Side-chain edits in a minibinder against a ribonuclease P protein

The surface covered by the binder centered on an exposed β-strand of the target, flanked by helices and loops rich in arginine and lysine. The target was the ribonuclease P protein component of a Chloroflexota bacterium. All structures and binding outcomes described here were computational predictions, not measurements.

Target sequence: MNQLTDKKLTRLRHSQDFSNVMKHGRHARGKILKVVACPNNLGYSRVGYSVNKATGCAVTRNQIKRRLRAIIRDYAIKPGLDIVAIPSRKASEASYKELEIDIKRSIDILQLEL

Starting minibinder, 92 residues: DDDEPDGGVQIAVPVNDDIELSLGREDGEWYLNVHPAGSAEPEPLAKVRVSRETARRLKRAFRAALALIQESGRLSREEQQAFLDEVAAALQ

The predicted pose of the binder on its target:
């Protein structure tokens, strides 16, 4: 419904930014994925996806990223956060609903939503 | 205190570059888990069943550590040791 966050929620891409989030962020550990969030100073939020090669072939890994991106896009994420979503190997066998549940609970417990 | 669902999402404390700790509930029991830092895999390096009372004390220690991380971005060496001492005390 509200599309304002699309322009305020961009992709986290650089490895040093991922490392910074992993070191300094708050970690929410779910059954099939982990979410880590860290304040930034940018006035907008960025989301990165870290899918280990052990999770599957490139097609599988990209499919997982697309599903996670679609789920997270529906949230009104607070500005000024760097967020990393890290699926476990179990994510390749997870239903969309199972991913959605872990993401929703992670966003709630980390208080990432406006 | 016990209304968190079994197998739900749980907050982890990234203690240092080597380990993180989490507190979770499975089959009605509370467990303290030790994981490699940065891993999303559910299998812990160590898993310790804890009483409901110990879990309550661990939750307080976790919240304090997470507040420091939110404020300063990470635990200092002194804060890491203080947190681990608090966890050890709760387990006794």
């Amino acid at each position: 419904m509200n599309q304002l966050t699309d322009k305020k929620l961009t992709r986290l891409r650089h490895s040093q930014d991922f490392s910074n989030v992993m070191k300094h962020g708050r970690h929410a550990r779910g059954k099939i994925l982990k979410v880590v969030a860290c304040p930034n100073n940018l006035g907008y939020s960025r989301v990165g996806y870290s899918v280990n090669k052990a999770t599957g072939c490139a097609v599988t890994r990209n499919q997982i990223k697309r599903r996670l991106r679609a789920i997270i896009r529906d949230y009104a994420i607070k500005p000024g956060l760097d967020i990393v979503a890290i699926p476990s190997r179990k994510a390749s066998e997870a239903s969309y609903k199972e991913l959605e549940i872990d993401i929703k609970r992670s966003i709630d417990i980390l208080q990432l939503e406006l | 205190d016990d209304d968190e669902p079994d197998g739900g999402v749980q907050i982890a404390v990234p203690v240092n570059d080597d380990i993180e700790l989490s507190l979770g509930r499975e089959d009605g029991e509370w467990y303290l888990n030790v994981h490699p830092a940065g891993s999303a895999e559910p299998e812990p390096l160590a898993k310790v069943r804890v009483s409901r009372e110990t879990a309550r004390r661990l939750k307080r220690a976790f919240r304090a550590a997470l507040a420091l991380i939110q404020e300063s971005g990470r635990l200092s060496r002194e804060e890491q040791q203080a947190f681990l001492d608090e966890v050890a005390a709760a387990l006794q």

In the starting model, the binder's first strand paired with the target's, through backbone hydrogen bonds from binder Q10 to target R29 and from binder A12 to target H27. The binder loop from S39 to P42 lay against target R29, I86 and S88 to K90. Each candidate was made from, and compared with, the best design so far, here called the reference.

1. The first candidate combined Q10M, I11E and E43D. In the binder's first strand, Q10 paired with target R29 and I11 rested on target I109, while E43, in a loop, had no lasting contact. Predicted binding was stronger, and this became the reference. M10 kept the backbone bond, D43 stayed free of the target, and E11 formed a salt bridge with target R26 while touching I109 and L110. The new charge pair may have helped, but this comparison could not separate the edits.

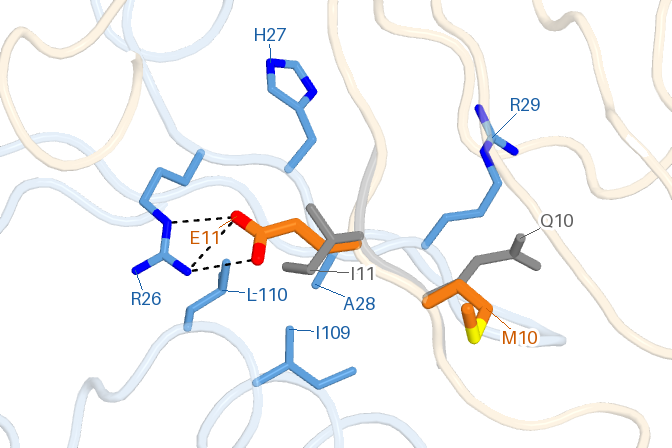
I11E and Q10M near target R26, R29, I109 and L110, with old side chains gray, new ones orange and target residues blue. In every panel, a dashed line is a polar contact in that particular model; the discussion ignores those that don't recur across predictions.

2. E20I replaced a glutamate in the second strand that formed salt bridges with target R29 and K34. The predicted effect was strongly negative, and the edit was dropped. The binder could no longer be placed reliably, probably because isoleucine left these basic side chains without their shared acidic partner.

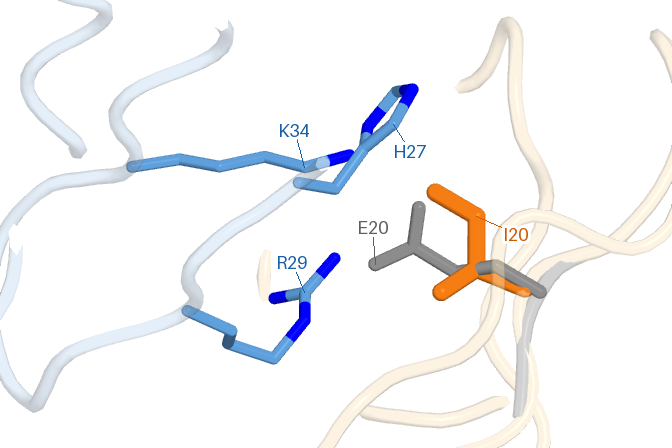
E20I superimposed on the reference pose, with target H27, R29 and K34.

3. H35F altered a third-strand histidine that lay against target R29 and hydrogen-bonded to it. The candidate scored above the reference and replaced it. Phenylalanine kept the packing without the hydrogen bond, and binder A12 gained contact with R29. An aromatic face can sit favorably against arginine, which may have compensated for the lost bond.

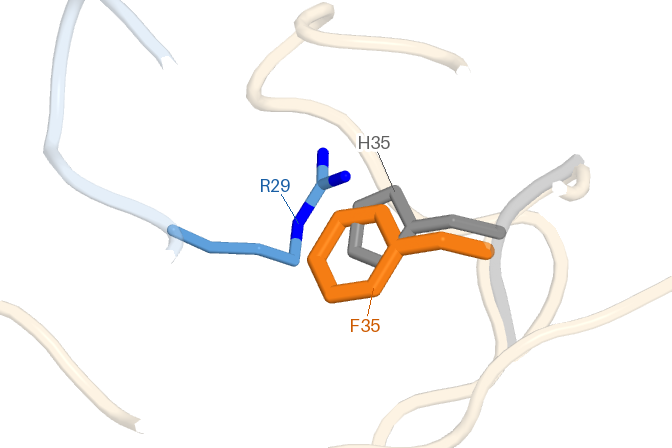
H35F beside target R29.

4. E11Q, E41F and R74W were made together. Binder E11 had paired with target R26 and touched L110. In the binder's loops, E41 had engaged target R29, S88 and R89, and R74 had leaned on target H24, near the like charge of K23. Predicted binding was much weaker, and the set was discarded. No dependable pose emerged. Losing the salt bridges to R26 and R89 was a plausible cause, although no single edit could be blamed.

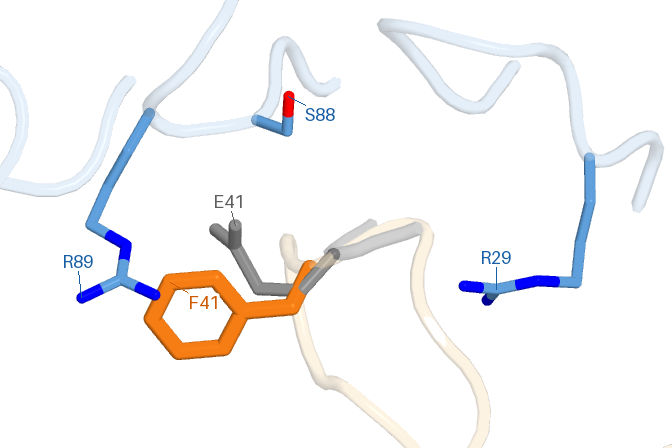
E41F overlaid on the reference pose, with target R29, S88 and R89.

5. S22A and V48L changed residues in the second and fourth strands, neither in steady contact with the target. The pair was computed to be favorable and was carried forward. The new residues made no steady contact either, though binder E11 regained its contact with target I109. The contacts offered little explanation for the gain.

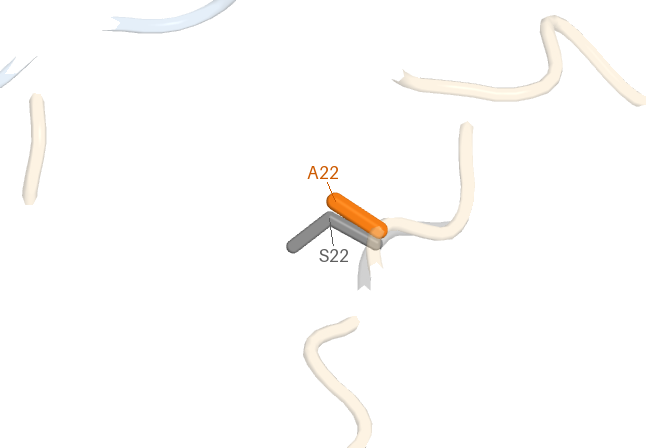
S22A, with no target residue near enough to be drawn.

6. F35H restored histidine where phenylalanine had rested on target R29. The predicted effect was positive, giving a new reference. H35 again both touched and hydrogen-bonded to R29. Elsewhere, binder G7 and Q70 gained backbone hydrogen bonds to target R105 and H24, respectively, and binder E26 paired with target K31, while binder E11 left target I109 and L110. Since the opposite edit had also been favored, the preference may have depended on the intervening S22A and V48L, or reflected variation between predictions.

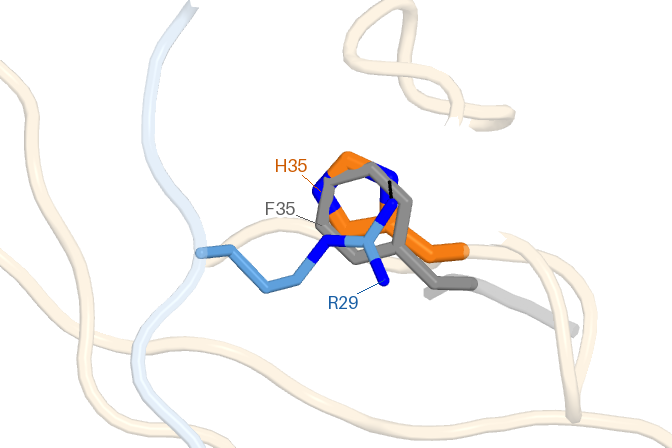
F35H beside target R29.

7. E41I replaced the loop glutamate whose backbone bonded to target R29. It also touched target S88 and R89, holding the latter by a salt bridge and a hydrogen bond to its backbone. The edit was predicted to be severely damaging and was not kept. I41 retained only the bond to R29, and binder H35 lost its own hydrogen bond to that arginine. A branched hydrocarbon apparently could not stand in for the carboxylate beside R89.

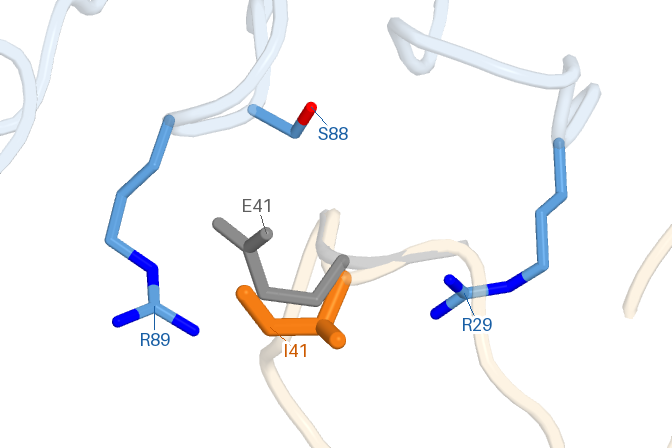
E41I with target R29, S88 and R89.

8. G73Y put an aromatic ring on a loop glycine whose backbone bonded to target H24. The candidate scored far below the reference, which stood. Y73 lay against target H24 and P39, but the backbone bonds from binder positions 70 and 73 to H24 disappeared, as did the salt bridge to target K31. The loop may have needed glycine's small size or conformational freedom.

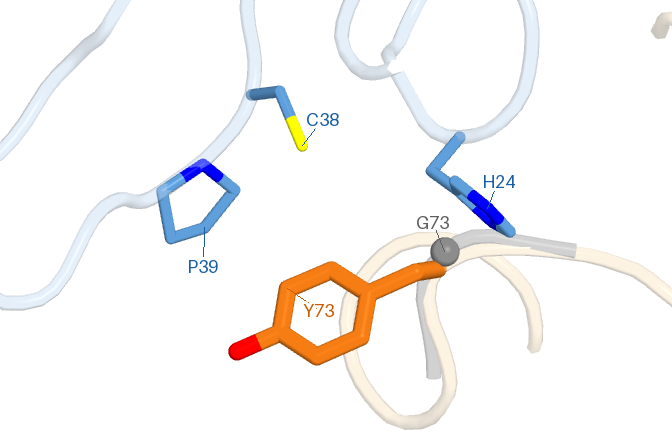
G73Y with target H24, C38 and P39, the earlier binder superimposed on the new pose.

9. E41K reversed the charge of the loop residue that contacted target R29, S88 and R89. This was computed to be highly unfavorable, so glutamate stayed. The binder found no reliable placement, plausibly because lysine was repelled by the arginines. Together with E41I, this suggested a need for an acidic side chain here.

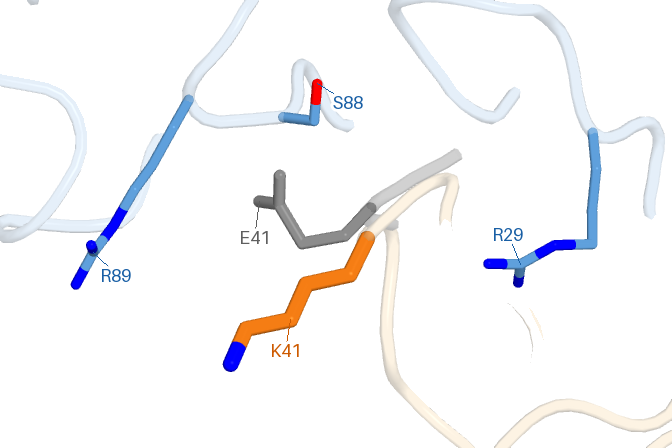
E41K with target R29, S88 and R89.

10. E11K reversed the first-strand charge that paired with target R26. Predicted binding was far weaker, and the edit was rejected. The modelled complex had no well-defined arrangement. Because the starting isoleucine had been compatible with a bound pose, repulsion from R26 probably added to the cost of losing the salt bridge.

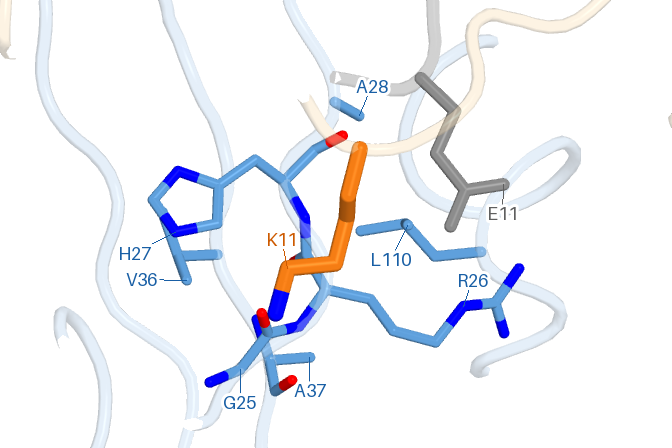
E11K laid onto the reference pose, near target R26, H27, A28 and L110.

11. V9L enlarged the loop residue just before the first strand, which sat against target G30 and R105. The predicted effect was large and negative, and valine was retained. Leucine touched target R29, R105, S106 and I109 but no longer G30, and binder Q70 lost its bond to target H24. Despite its wider reach, the longer side chain may have shifted how the binder was seated.

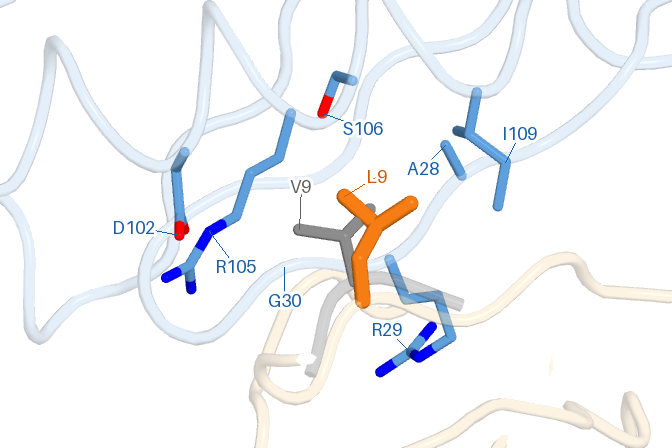
V9L among target R29, G30, R105, S106 and I109.

12. M10L, S39T and L45A came together. Strand residue M10 and loop residue S39 both bonded through their backbones to target R29, whereas L45, in the fourth strand, had no persistent target contact. The candidate scored far below the reference and was set aside. Its pose was too uncertain to interpret. Added branching near R29 or poorer packing within the binder could have been responsible.

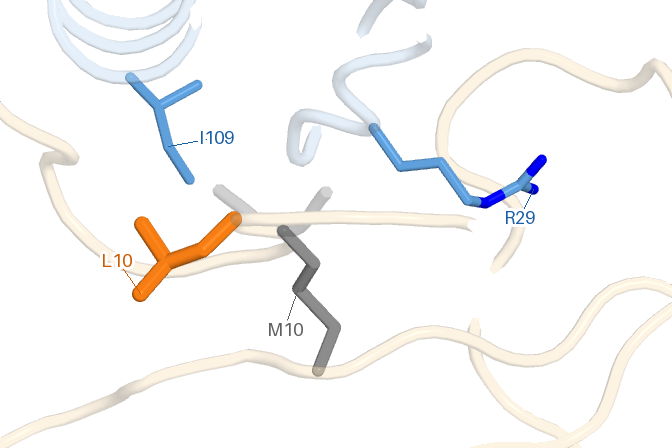
M10L superimposed on the reference pose, with target R29 and I109.

13. A40S added a hydroxyl to the loop alanine resting on target I86. The edit was predicted to be very damaging and was dropped. No trustworthy pose remained. A polar group may have been costly to bury against isoleucine, whose side chain offers no hydrogen bond in return.

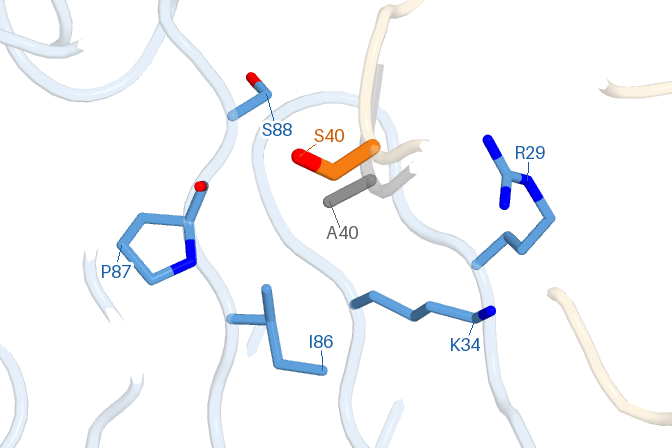
A40S overlaid on the reference pose, near target K34, I86 and S88.

14. G7Y replaced a glycine in the N-terminal loop whose backbone bonded to target R105. Predicted binding was weaker, leaving the reference unchanged. Tyrosine kept that bond, lay against target R105 and D108, and hydrogen-bonded to D108, while binder Q70 lost its bond to target H24. The added local contacts did not explain the decline.

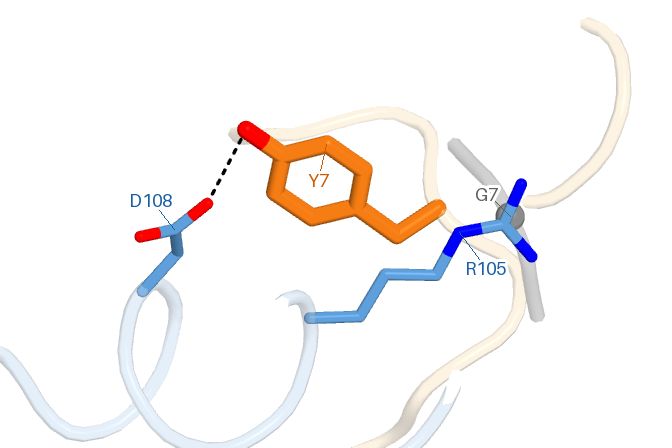
G7Y beside target R105 and D108.

15. I69L changed a residue in the first helix whose backbone bonded to target H24. The edit was predicted to be advantageous and entered the reference. L69 made the same bond, so the contacts gave no reason for the gain. Leucine generally suits helices better than isoleucine and may have steadied this segment.

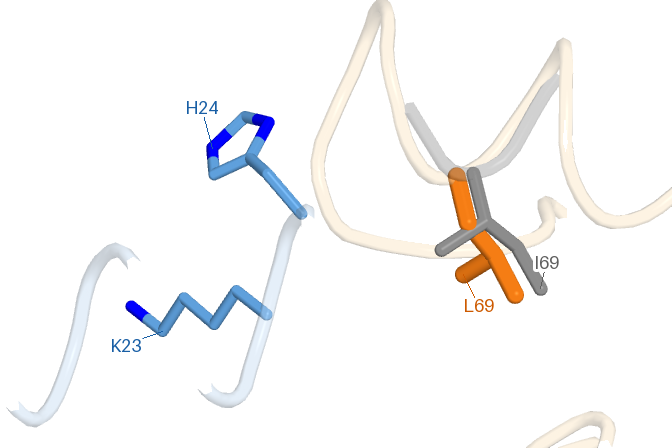
I69L near target K23 and H24.

16. M10Q returned the starting glutamine to the strand position paired with target R29. The reversal was computed to be strongly unfavorable, and methionine stayed. The backbone pairing survived, but binder G7 and E26 lost their links to target R105 and K31. This single edit supported a role for methionine, whose unbranched, nonpolar chain may have helped seat the strand.

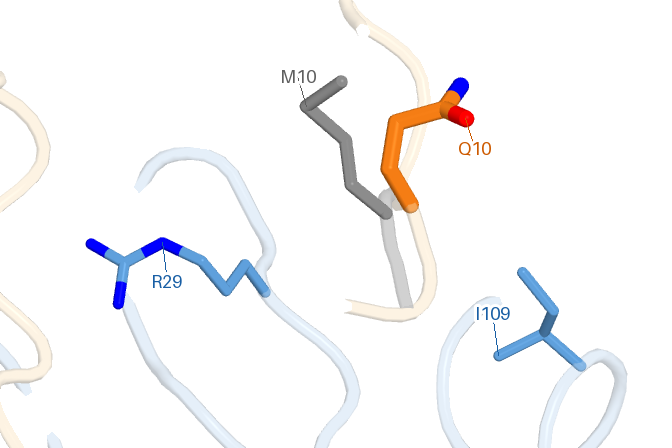
M10Q with target R29 and I109.

17. A22L enlarged a second-strand alanine that only grazed target R29. The candidate scored below the reference and was not adopted. Leucine reached R29, but binder A12 lost contact with that arginine, binder P14 left target H27, and the salt bridge to target K31 broke. Although binder V9 and E11 gained contacts, the extra bulk seemed to crowd the center of the interface.

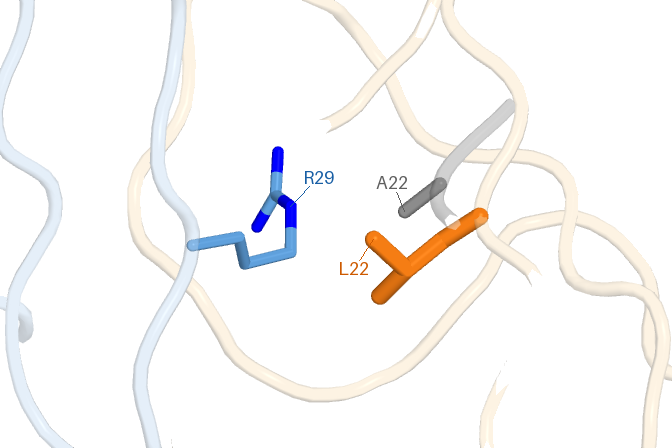
A22L beside target R29.

18. A40L placed a larger nonpolar residue at the loop position touching target I86. The predicted effect was negative, and alanine was kept. L40 contacted target K34, I86 and S88, but neighboring binder E41 lost its packing against S88 and R89 and its bond to the R89 backbone. With A40S, this suggested a site suited to a side chain both small and nonpolar.

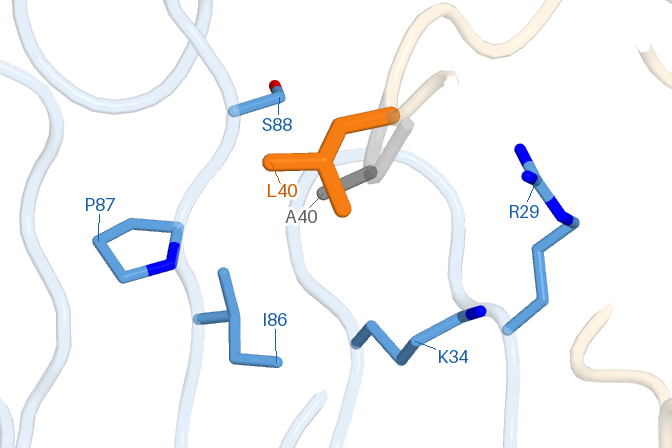
A40L near target K34, I86 and S88.

19. P42T replaced the loop proline lying against target K31 and K90. Predicted binding was much weaker, and the reference stood. The binder could not be positioned with confidence. Proline's ring restricts the backbone and may have held the loop in the shape that presented binder A40 and E41 to the target.

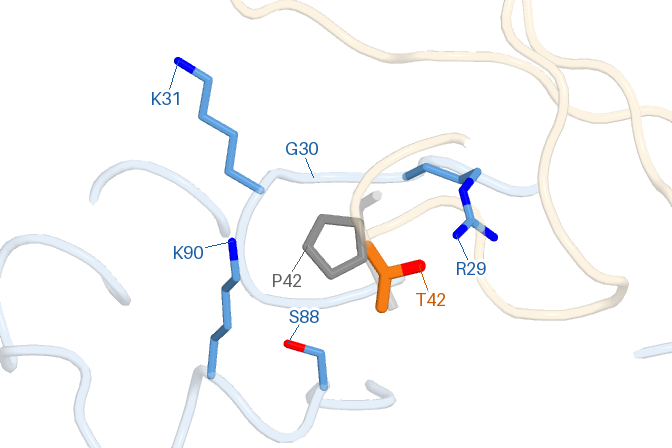
P42T laid onto the reference pose, near target R29, K31 and K90.

The best design overall was candidate 15, which carried Q10M, I11E, S22A, E43D, V48L and I69L. Its predicted binding was far stronger than that of the starting design, and its interface was modelled with confidence.

Final sequence: DDDEPDGGVMEAVPVNDDIELALGREDGEWYLNVHPAGSAEPDPLAKLRVSRETARRLKRAFRAALALLQESGRLSREEQQAFLDEVAAALQ

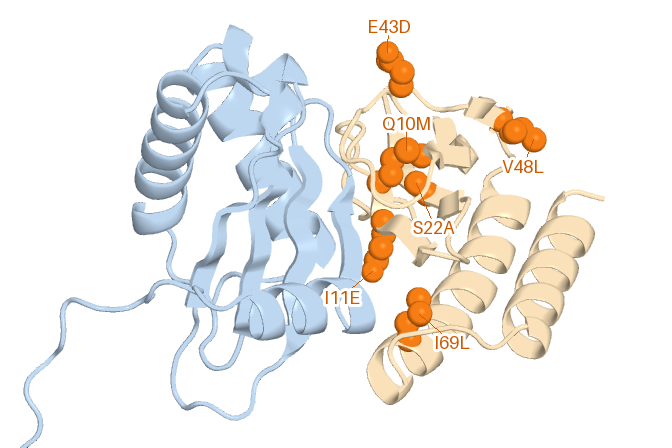
The final complex, with the target pale blue, the binder pale orange and side chains that differ from the start as orange spheres.

The predictions favored a binder that paired a strand with target H27 and R29 and met the surrounding positive charge with acidic side chains. Binder E20 bridged target R29 and K34, binder E11 paired with target R26, and binder E41 lay against target S88 and R89, bonding to the R89 backbone, although its salt bridge was absent from the final model. Target R29 was the hub, also contacted by binder M10, A12, H35, S39 and E41. Methionine was preferred to glutamine at binder position 10, while either histidine or phenylalanine could serve at 35.

Around this core, the predictions favored compact binder residues (G7, V9, A22, A40 and G73), proline at 42 and leucine at 69. They argued against lysine at 11 or 41, a hydrophobic replacement for the acid at 20 or 41, and a hydroxyl at 40. They also disfavored extra bulk at the compact positions, where larger side chains gained contacts of their own while others were lost.